The target is an Lrp/AsnC family transcriptional regulator from Rhodospirillaceae. The site combines one face of a helix with a neighbouring strand rich in aromatic residues.

Target sequence: MKTNGVKLDERDLRIIEILQREGRLSKSELARRVHLSSTPCWERLRHLEDAGIIEGYEARVSLKAFGPLTQVVVTVELESHLPADFARFERAIQDHPEIHECDSLGGGIDYILKVLARDLESYQAFMDQLLSAGLGIRRYFTYVVTKPVKRSPPPVTRLTGPEGRKISP

Starting design, a 70-residue minibinder: SRLIEILRRMADNGIGVVIMPPEAYEYMTPEDWREYRRLHRRAQATDDKEEFKRINRQMVAIIERALERQ

The target helix presents Leu120, Glu121, Gln124, Asp128 and Leu131, and the strand runs from Arg138 to Val144. The binder's first helix lies against the target helix, the loop after it follows the strand, and its third and fourth helices meet the strand around Arg139 and Phe141. Throughout, residues numbered above 100 are the target's, and the rest are the binder's.

All structures and binding outcomes here are computational estimates, and none has been measured. Each step changes the best design so far, called the reference, and is compared with it.

## Step 1: positions 2, 7 and 44

Arg2Leu, Leu7Phe and Gln44Val leave predicted binding essentially unchanged. In the first helix, Leu2 still touches target Glu121 but cannot form arginine's salt bridge, and Phe7 has no lasting contact. In the third helix, Val44 keeps the backbone hydrogen bond to Arg139 and the contact with Phe141, while losing the hydrogen bond to Tyr143. The lost polar interactions seem dispensable in this combination. The starting design remains the reference.

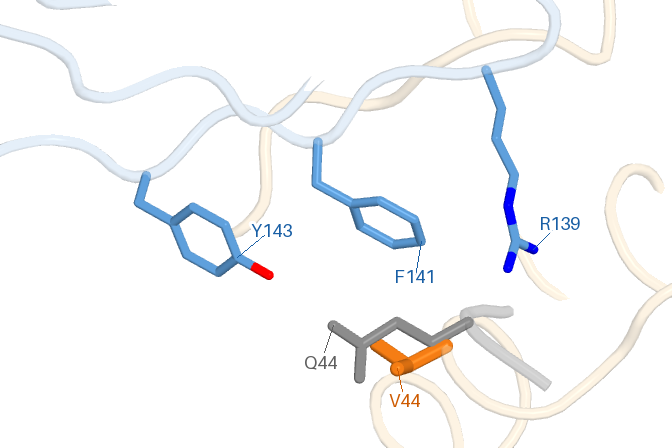
Gln44Val beside target Arg139, Phe141 and Tyr143, with the old side chain gray, the new one orange and target residues blue. These views use one predicted model apiece and draw its polar contacts as dashes; the text follows the consensus of the predictions, so the two can differ.

## Step 2: positions 2 and 47

With Arg2Phe and Asp47Ser, predicted affinity decreases. Both original residues form salt bridges, Arg2 with target Glu121 and loop residue Asp47 with Arg138, and both replacements are neutral. Losing both charge pairs may be the cause, but the variant cannot be placed reliably on the target, so its contacts are unknown.

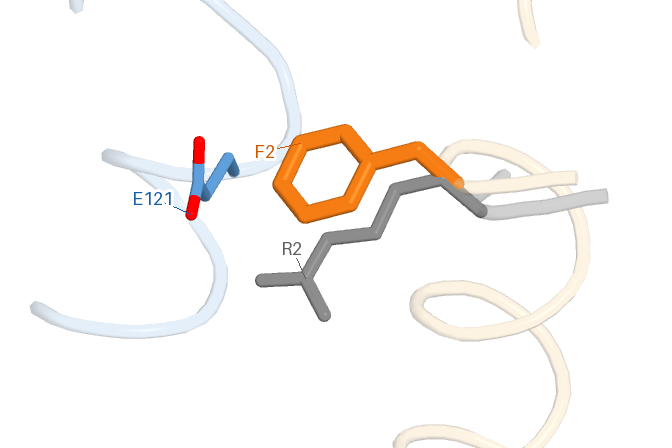
Arg2Phe near target Glu121.

## Step 3: positions 15, 21 and 47

The combination of Ile15Val, Pro21Asp and Asp47Asn scores about level with the reference and is not kept. All three lie in loops. Valine shortens a side chain resting against target Leu131, Arg139 and Tyr140, aspartate adds charge near Leu120, and asparagine removes the charge facing Arg138. The modelled arrangement is too uncertain to show how these changes are accommodated.

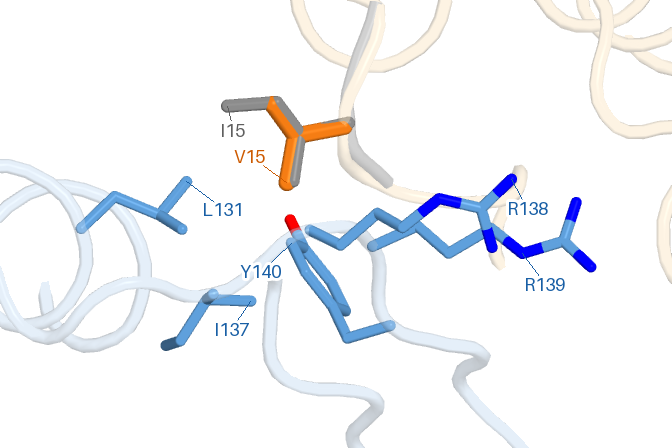
Ile15Val with target Leu131 and Ile137 through Tyr140.

## Step 4: positions 47 and 52

Asp47Gln and Phe52Tyr reduce predicted binding. Glutamine cannot reproduce the salt bridge to target Arg138, and tyrosine adds a hydroxyl to the fourth-helix ring that lies against Arg139. Either could disturb the fit around these arginines, although no dependable structure emerges to confirm it.

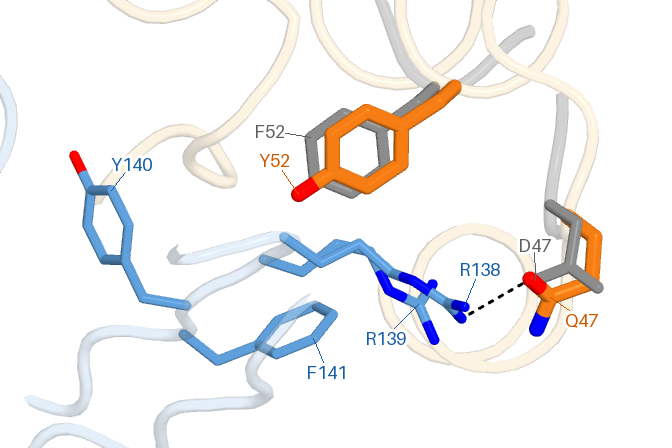
Phe52Tyr and Asp47Gln beside target Arg138 through Phe141.

## Step 5: positions 6 and 17

With Ile6Thr and Val17Asn, predicted affinity increases greatly. In the first helix, Thr6 stays against target Glu121 but loses isoleucine's contact with Gln124. In the loop, Asn17 retains valine's backbone hydrogen bond with Tyr140 and its contact with Phe141, and adds a hydrogen bond to the backbone of Thr142. Elsewhere, binder His40 gains a hydrogen bond to Tyr143, and Phe52 reaches Phe141.

An exposed strand edge offers backbone groups that an amide side chain can satisfy and valine's cannot. That is a plausible source of the gain, though neither change is tested alone. Both enter the new reference.

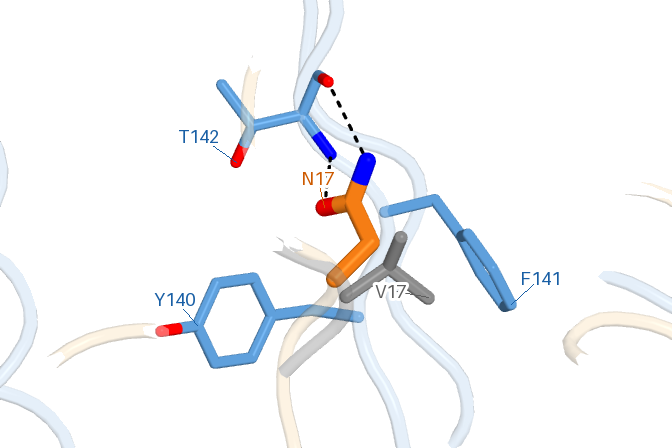
Val17Asn alongside target Tyr140, Phe141 and Thr142.

## Step 6: positions 13, 15 and 25

Asn13Asp, Ile15Gln and Tyr25His together score far below the new reference. Position 13, in the first helix, loses its hydrogen bond to target Tyr140, and position 25, in the second, loses contact with Thr146. Gln15 stays paired with Tyr140 and adds a hydrogen bond to the Ile137 backbone, but gives up isoleucine's contacts with Leu131 and Arg139. Binder Phe52 also leaves Arg139. The added hydrogen bonding apparently cannot repay these losses.

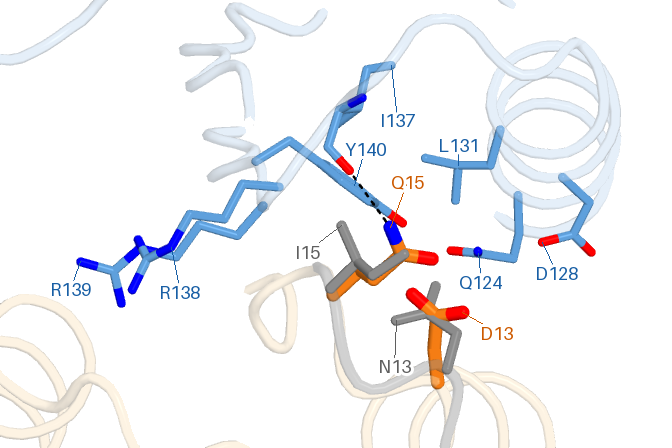
Ile15Gln and Asn13Asp with target residues including Leu131, Ile137, Arg139 and Tyr140.

## Step 7: positions 9, 15 and 25

After Arg9Leu, Ile15Phe and Tyr25Phe, predicted binding is sharply reduced. Position 9 only grazes the target before and after, and Phe25 still meets Thr146. Phe15 holds on to Leu131 and Tyr140 but loses Arg139. A flat ring may fit here less well than branched isoleucine, though such modest contact differences hardly explain so large a drop.

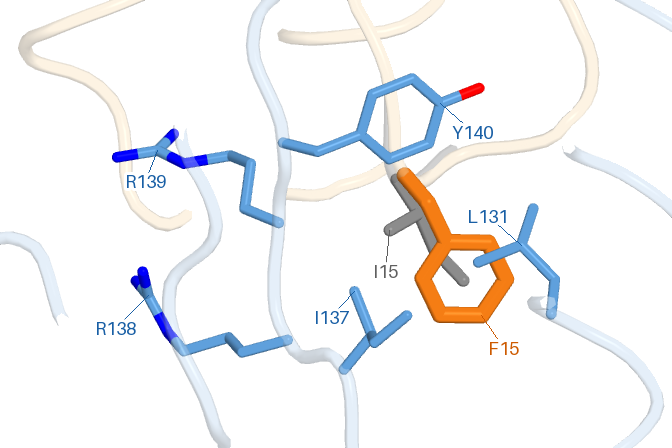
Ile15Phe beside target Leu131 and Ile137 through Tyr140.

## Step 8: positions 16, 17 and 19

Gly16Met, Asn17Ala and Ile19Met bring a large decrease in predicted affinity. Both loop methionines add contacts, Met16 with target Gln124 and Tyr140, and Met19 with Val144. Ala17 keeps the backbone pairing with Tyr140 but has no side-chain group to bond to Thr142. The hydrogen bonds from binder Asn13 to Tyr140 and His40 to Tyr143 also disappear. This suggests that a precise fit along the strand matters more than extra hydrophobic contact.

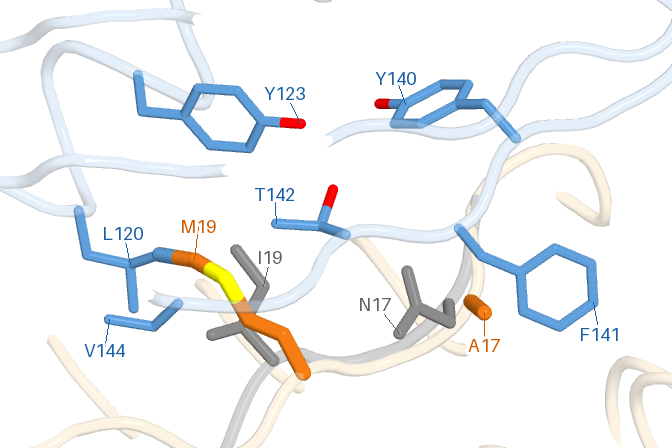
Ile19Met and Asn17Ala with target Leu120, Tyr123, Tyr140, Phe141, Thr142 and Val144.

## Step 9: positions 10, 16 and 40

A variant carrying Met10Tyr, Gly16Phe and His40Tyr scores far below the reference. Beforehand, Met10 lies against target Gln124, Gly16 skims Tyr140, and His40 sits against Phe141 and Tyr143, hydrogen bonding to the latter. Three larger aromatic side chains could crowd these spots, but that is conjecture because the variant's placement is unreliable.

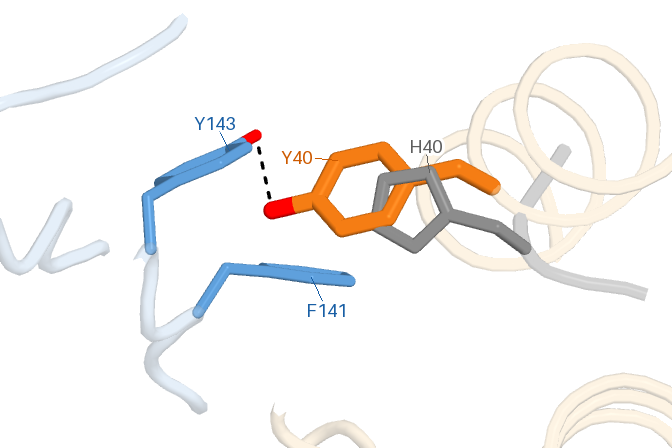
His40Tyr next to target Phe141 and Tyr143.

## Step 10: positions 2 and 13

With Arg2Phe and Asn13Tyr, predicted affinity decreases steeply. Phe2 touches target Glu121 without the salt bridge, and Tyr13 exchanges the hydrogen bond to Tyr140 for contact with Leu131. Nearby, binder Ile15 shifts from Arg139 to Arg138. The cost may come from the bulk of the rings, the lost charge pair or both.

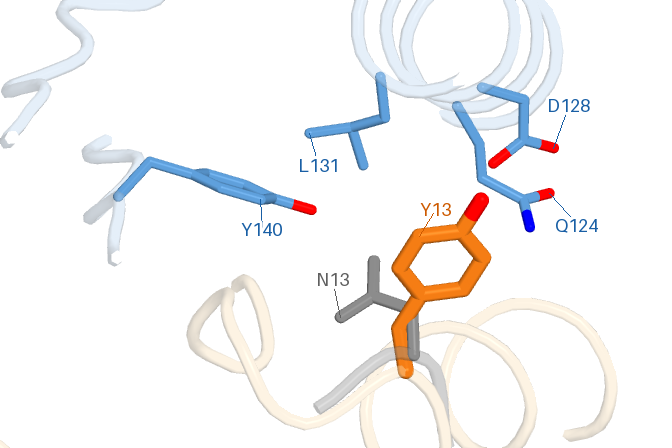
Asn13Tyr among target Gln124, Asp128, Leu131 and Tyr140.

## Step 11: positions 9, 13 and 25

Arg9Pro, Asn13Asp and Tyr25Phe strongly reduce predicted binding. The contacts explain little: Asp13 keeps the hydrogen bond to target Tyr140, Phe25 stays on Thr146, and position 9 loses only a marginal touch with Glu121. Proline may distort the first helix, and removing a positive charge while adding a negative one may be unfavorable near target Asp128.

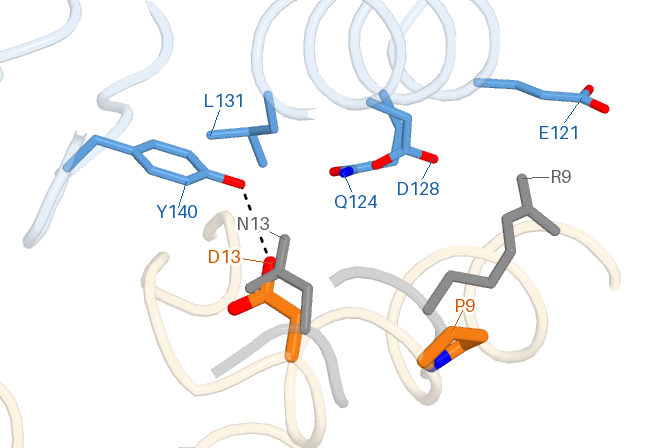
Asn13Asp and Arg9Pro with target Glu121, Gln124, Asp128, Leu131 and Tyr140.

## Step 12: positions 13, 19 and 48

With Asn13Thr, Ile19Val and Asp48Ser, predicted binding is improved. Thr13 trades the hydrogen bond to target Tyr140 for contact with Leu131, a reasonable partner for its methyl group. Val19 keeps Leu120 and Thr142 but lets go of Tyr123, while loop residue Ser48 just brushes Arg139, where aspartate had no lasting contact.

Binder Thr6 and Met10 now both reach Leu120, and Ile15 moves from Arg139 to Arg138. The compact replacements may let the first helix settle more snugly, although their contributions cannot be separated. All three are carried forward in the reference.

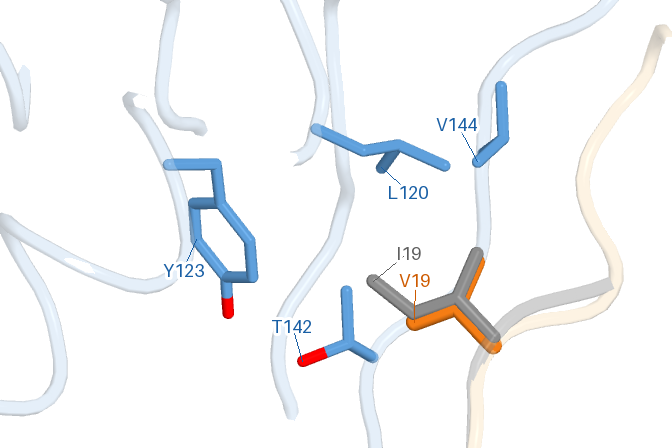
Ile19Val among target Leu120, Tyr123, Thr142 and Val144.

## Step 13: positions 4 and 5

Ile4Met and Glu5Ala make no appreciable difference to predicted affinity. Neither first-helix position engages the target consistently, before or after, which probably explains the tolerance. The reference stays as it is.

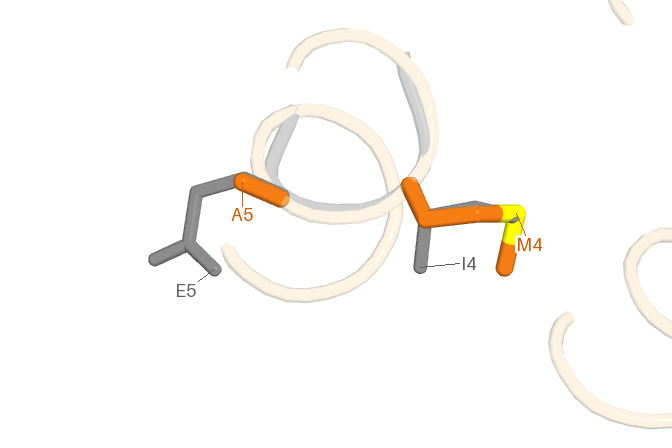
Ile4Met and Glu5Ala, with no target residue close enough to be drawn.

## Step 14: positions 3, 47 and 52

Leu3Gly, Asp47Val and Phe52Leu score far below the reference. Valine removes the charge paired with target Arg138, and leucine replaces the ring lying against Arg139 and Phe141. Leu3 has only a glancing contact with Leu120, but glycine could loosen its helix. These explanations are tentative, since the prediction does not settle on a trustworthy complex.

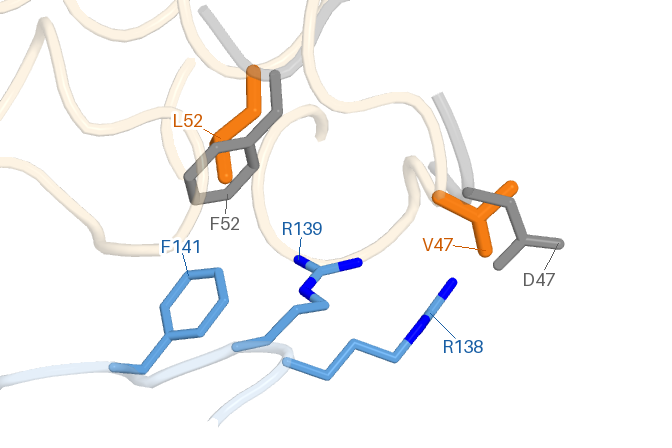
Asp47Val and Phe52Leu near target Arg138, Arg139 and Phe141.

## Step 15: positions 3, 15 and 44

Following Leu3Asp, Ile15Thr and Gln44Leu, predicted affinity decreases. Thr15 keeps its backbone pairing and contact with target Tyr140 but loses Leu131, Ile137 and Arg138. Asp3 stays clear of the target, and Leu44 meets Phe141 as glutamine does. Binder Thr6 also parts from Leu120 and Glu121, and Pro22 from Val144. A likely contributor is that threonine is too small and polar to cover the patch that isoleucine fills.

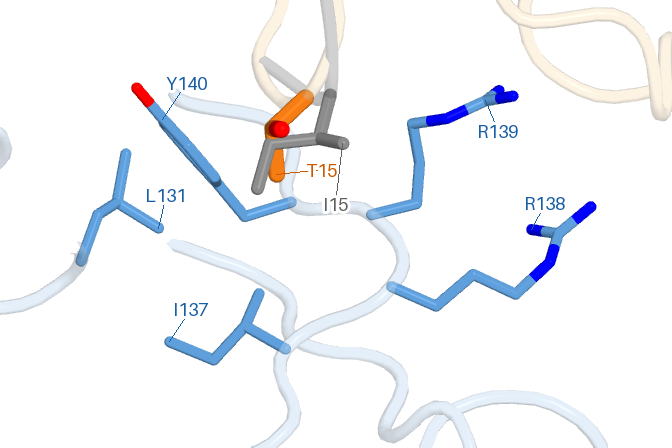
Ile15Thr with target Leu131 and Ile137 through Tyr140.

## Step 16: positions 19, 25 and 52

Val19Trp, Tyr25Met and Phe52Trp leave predicted binding much reduced. Each replacement keeps its predecessor's partners, and Trp19 adds a hydrogen bond to target Gln124. However, binder Thr6 and Met10 lose Leu120, and Ile15 loses Arg138, undoing contacts gained in step 12. The bulky tryptophans may push the binder into a poorer fit despite forming good local contacts.

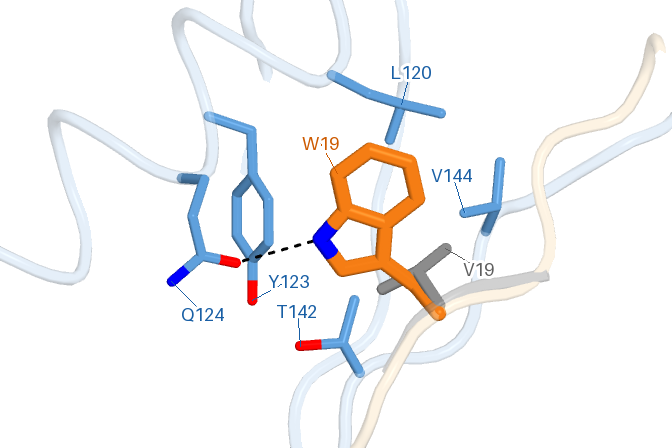
Val19Trp among target Leu120, Tyr123, Gln124, Thr142 and Val144.

## The best design and what the predictions favor

The best design is the one from step 12. It carries Ile6Thr, Asn13Thr, Val17Asn, Ile19Val and Asp48Ser, has a confidently modelled interface, and is predicted to bind far better than the starting design.

Final sequence: SRLIETLRRMADTGIGNVVMPPEAYEYMTPEDWREYRRLHRRAQATDSKEEFKRINRQMVAIIERALERQ

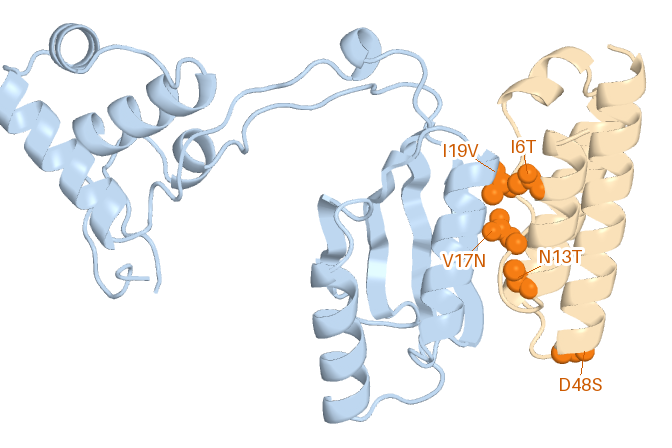
The whole final complex, with the target pale blue, the binder pale orange and side chains that differ from the start as orange spheres.

The predictions favor a binder loop fitted closely to the target strand, with the backbones of positions 15 and 17 hydrogen bonded to Tyr140. Position 15 suits a branched hydrophobic residue such as isoleucine, covering Leu131 and Ile137. Position 17 suits asparagine, which bonds to the Thr142 backbone, and position 19 a compact hydrophobic residue against Leu120 and Thr142.

Along the target helix, the favored design uses small threonines at 6 and 13, Met10 against Leu120 and Gln124, and Arg2 and Arg9 paired with Glu121 and Asp128. Along the strand, it places His40 against Phe141 and Tyr143, Phe52 against Arg139 and Phe141, and acidic Asp47 opposite Arg138, with Tyr25 reaching Thr146 beyond.

Because every step combines changes, preferences at single positions remain inferences. The predictions argue against variants with bulky residues at 13, 16 or 19, polar or aromatic residues at 15, alanine at 17, replacements for His40 or Phe52, or helix breakers in the first helix. They favor compact side chains that preserve both the strand's hydrogen bonds and the hydrophobic fit around it.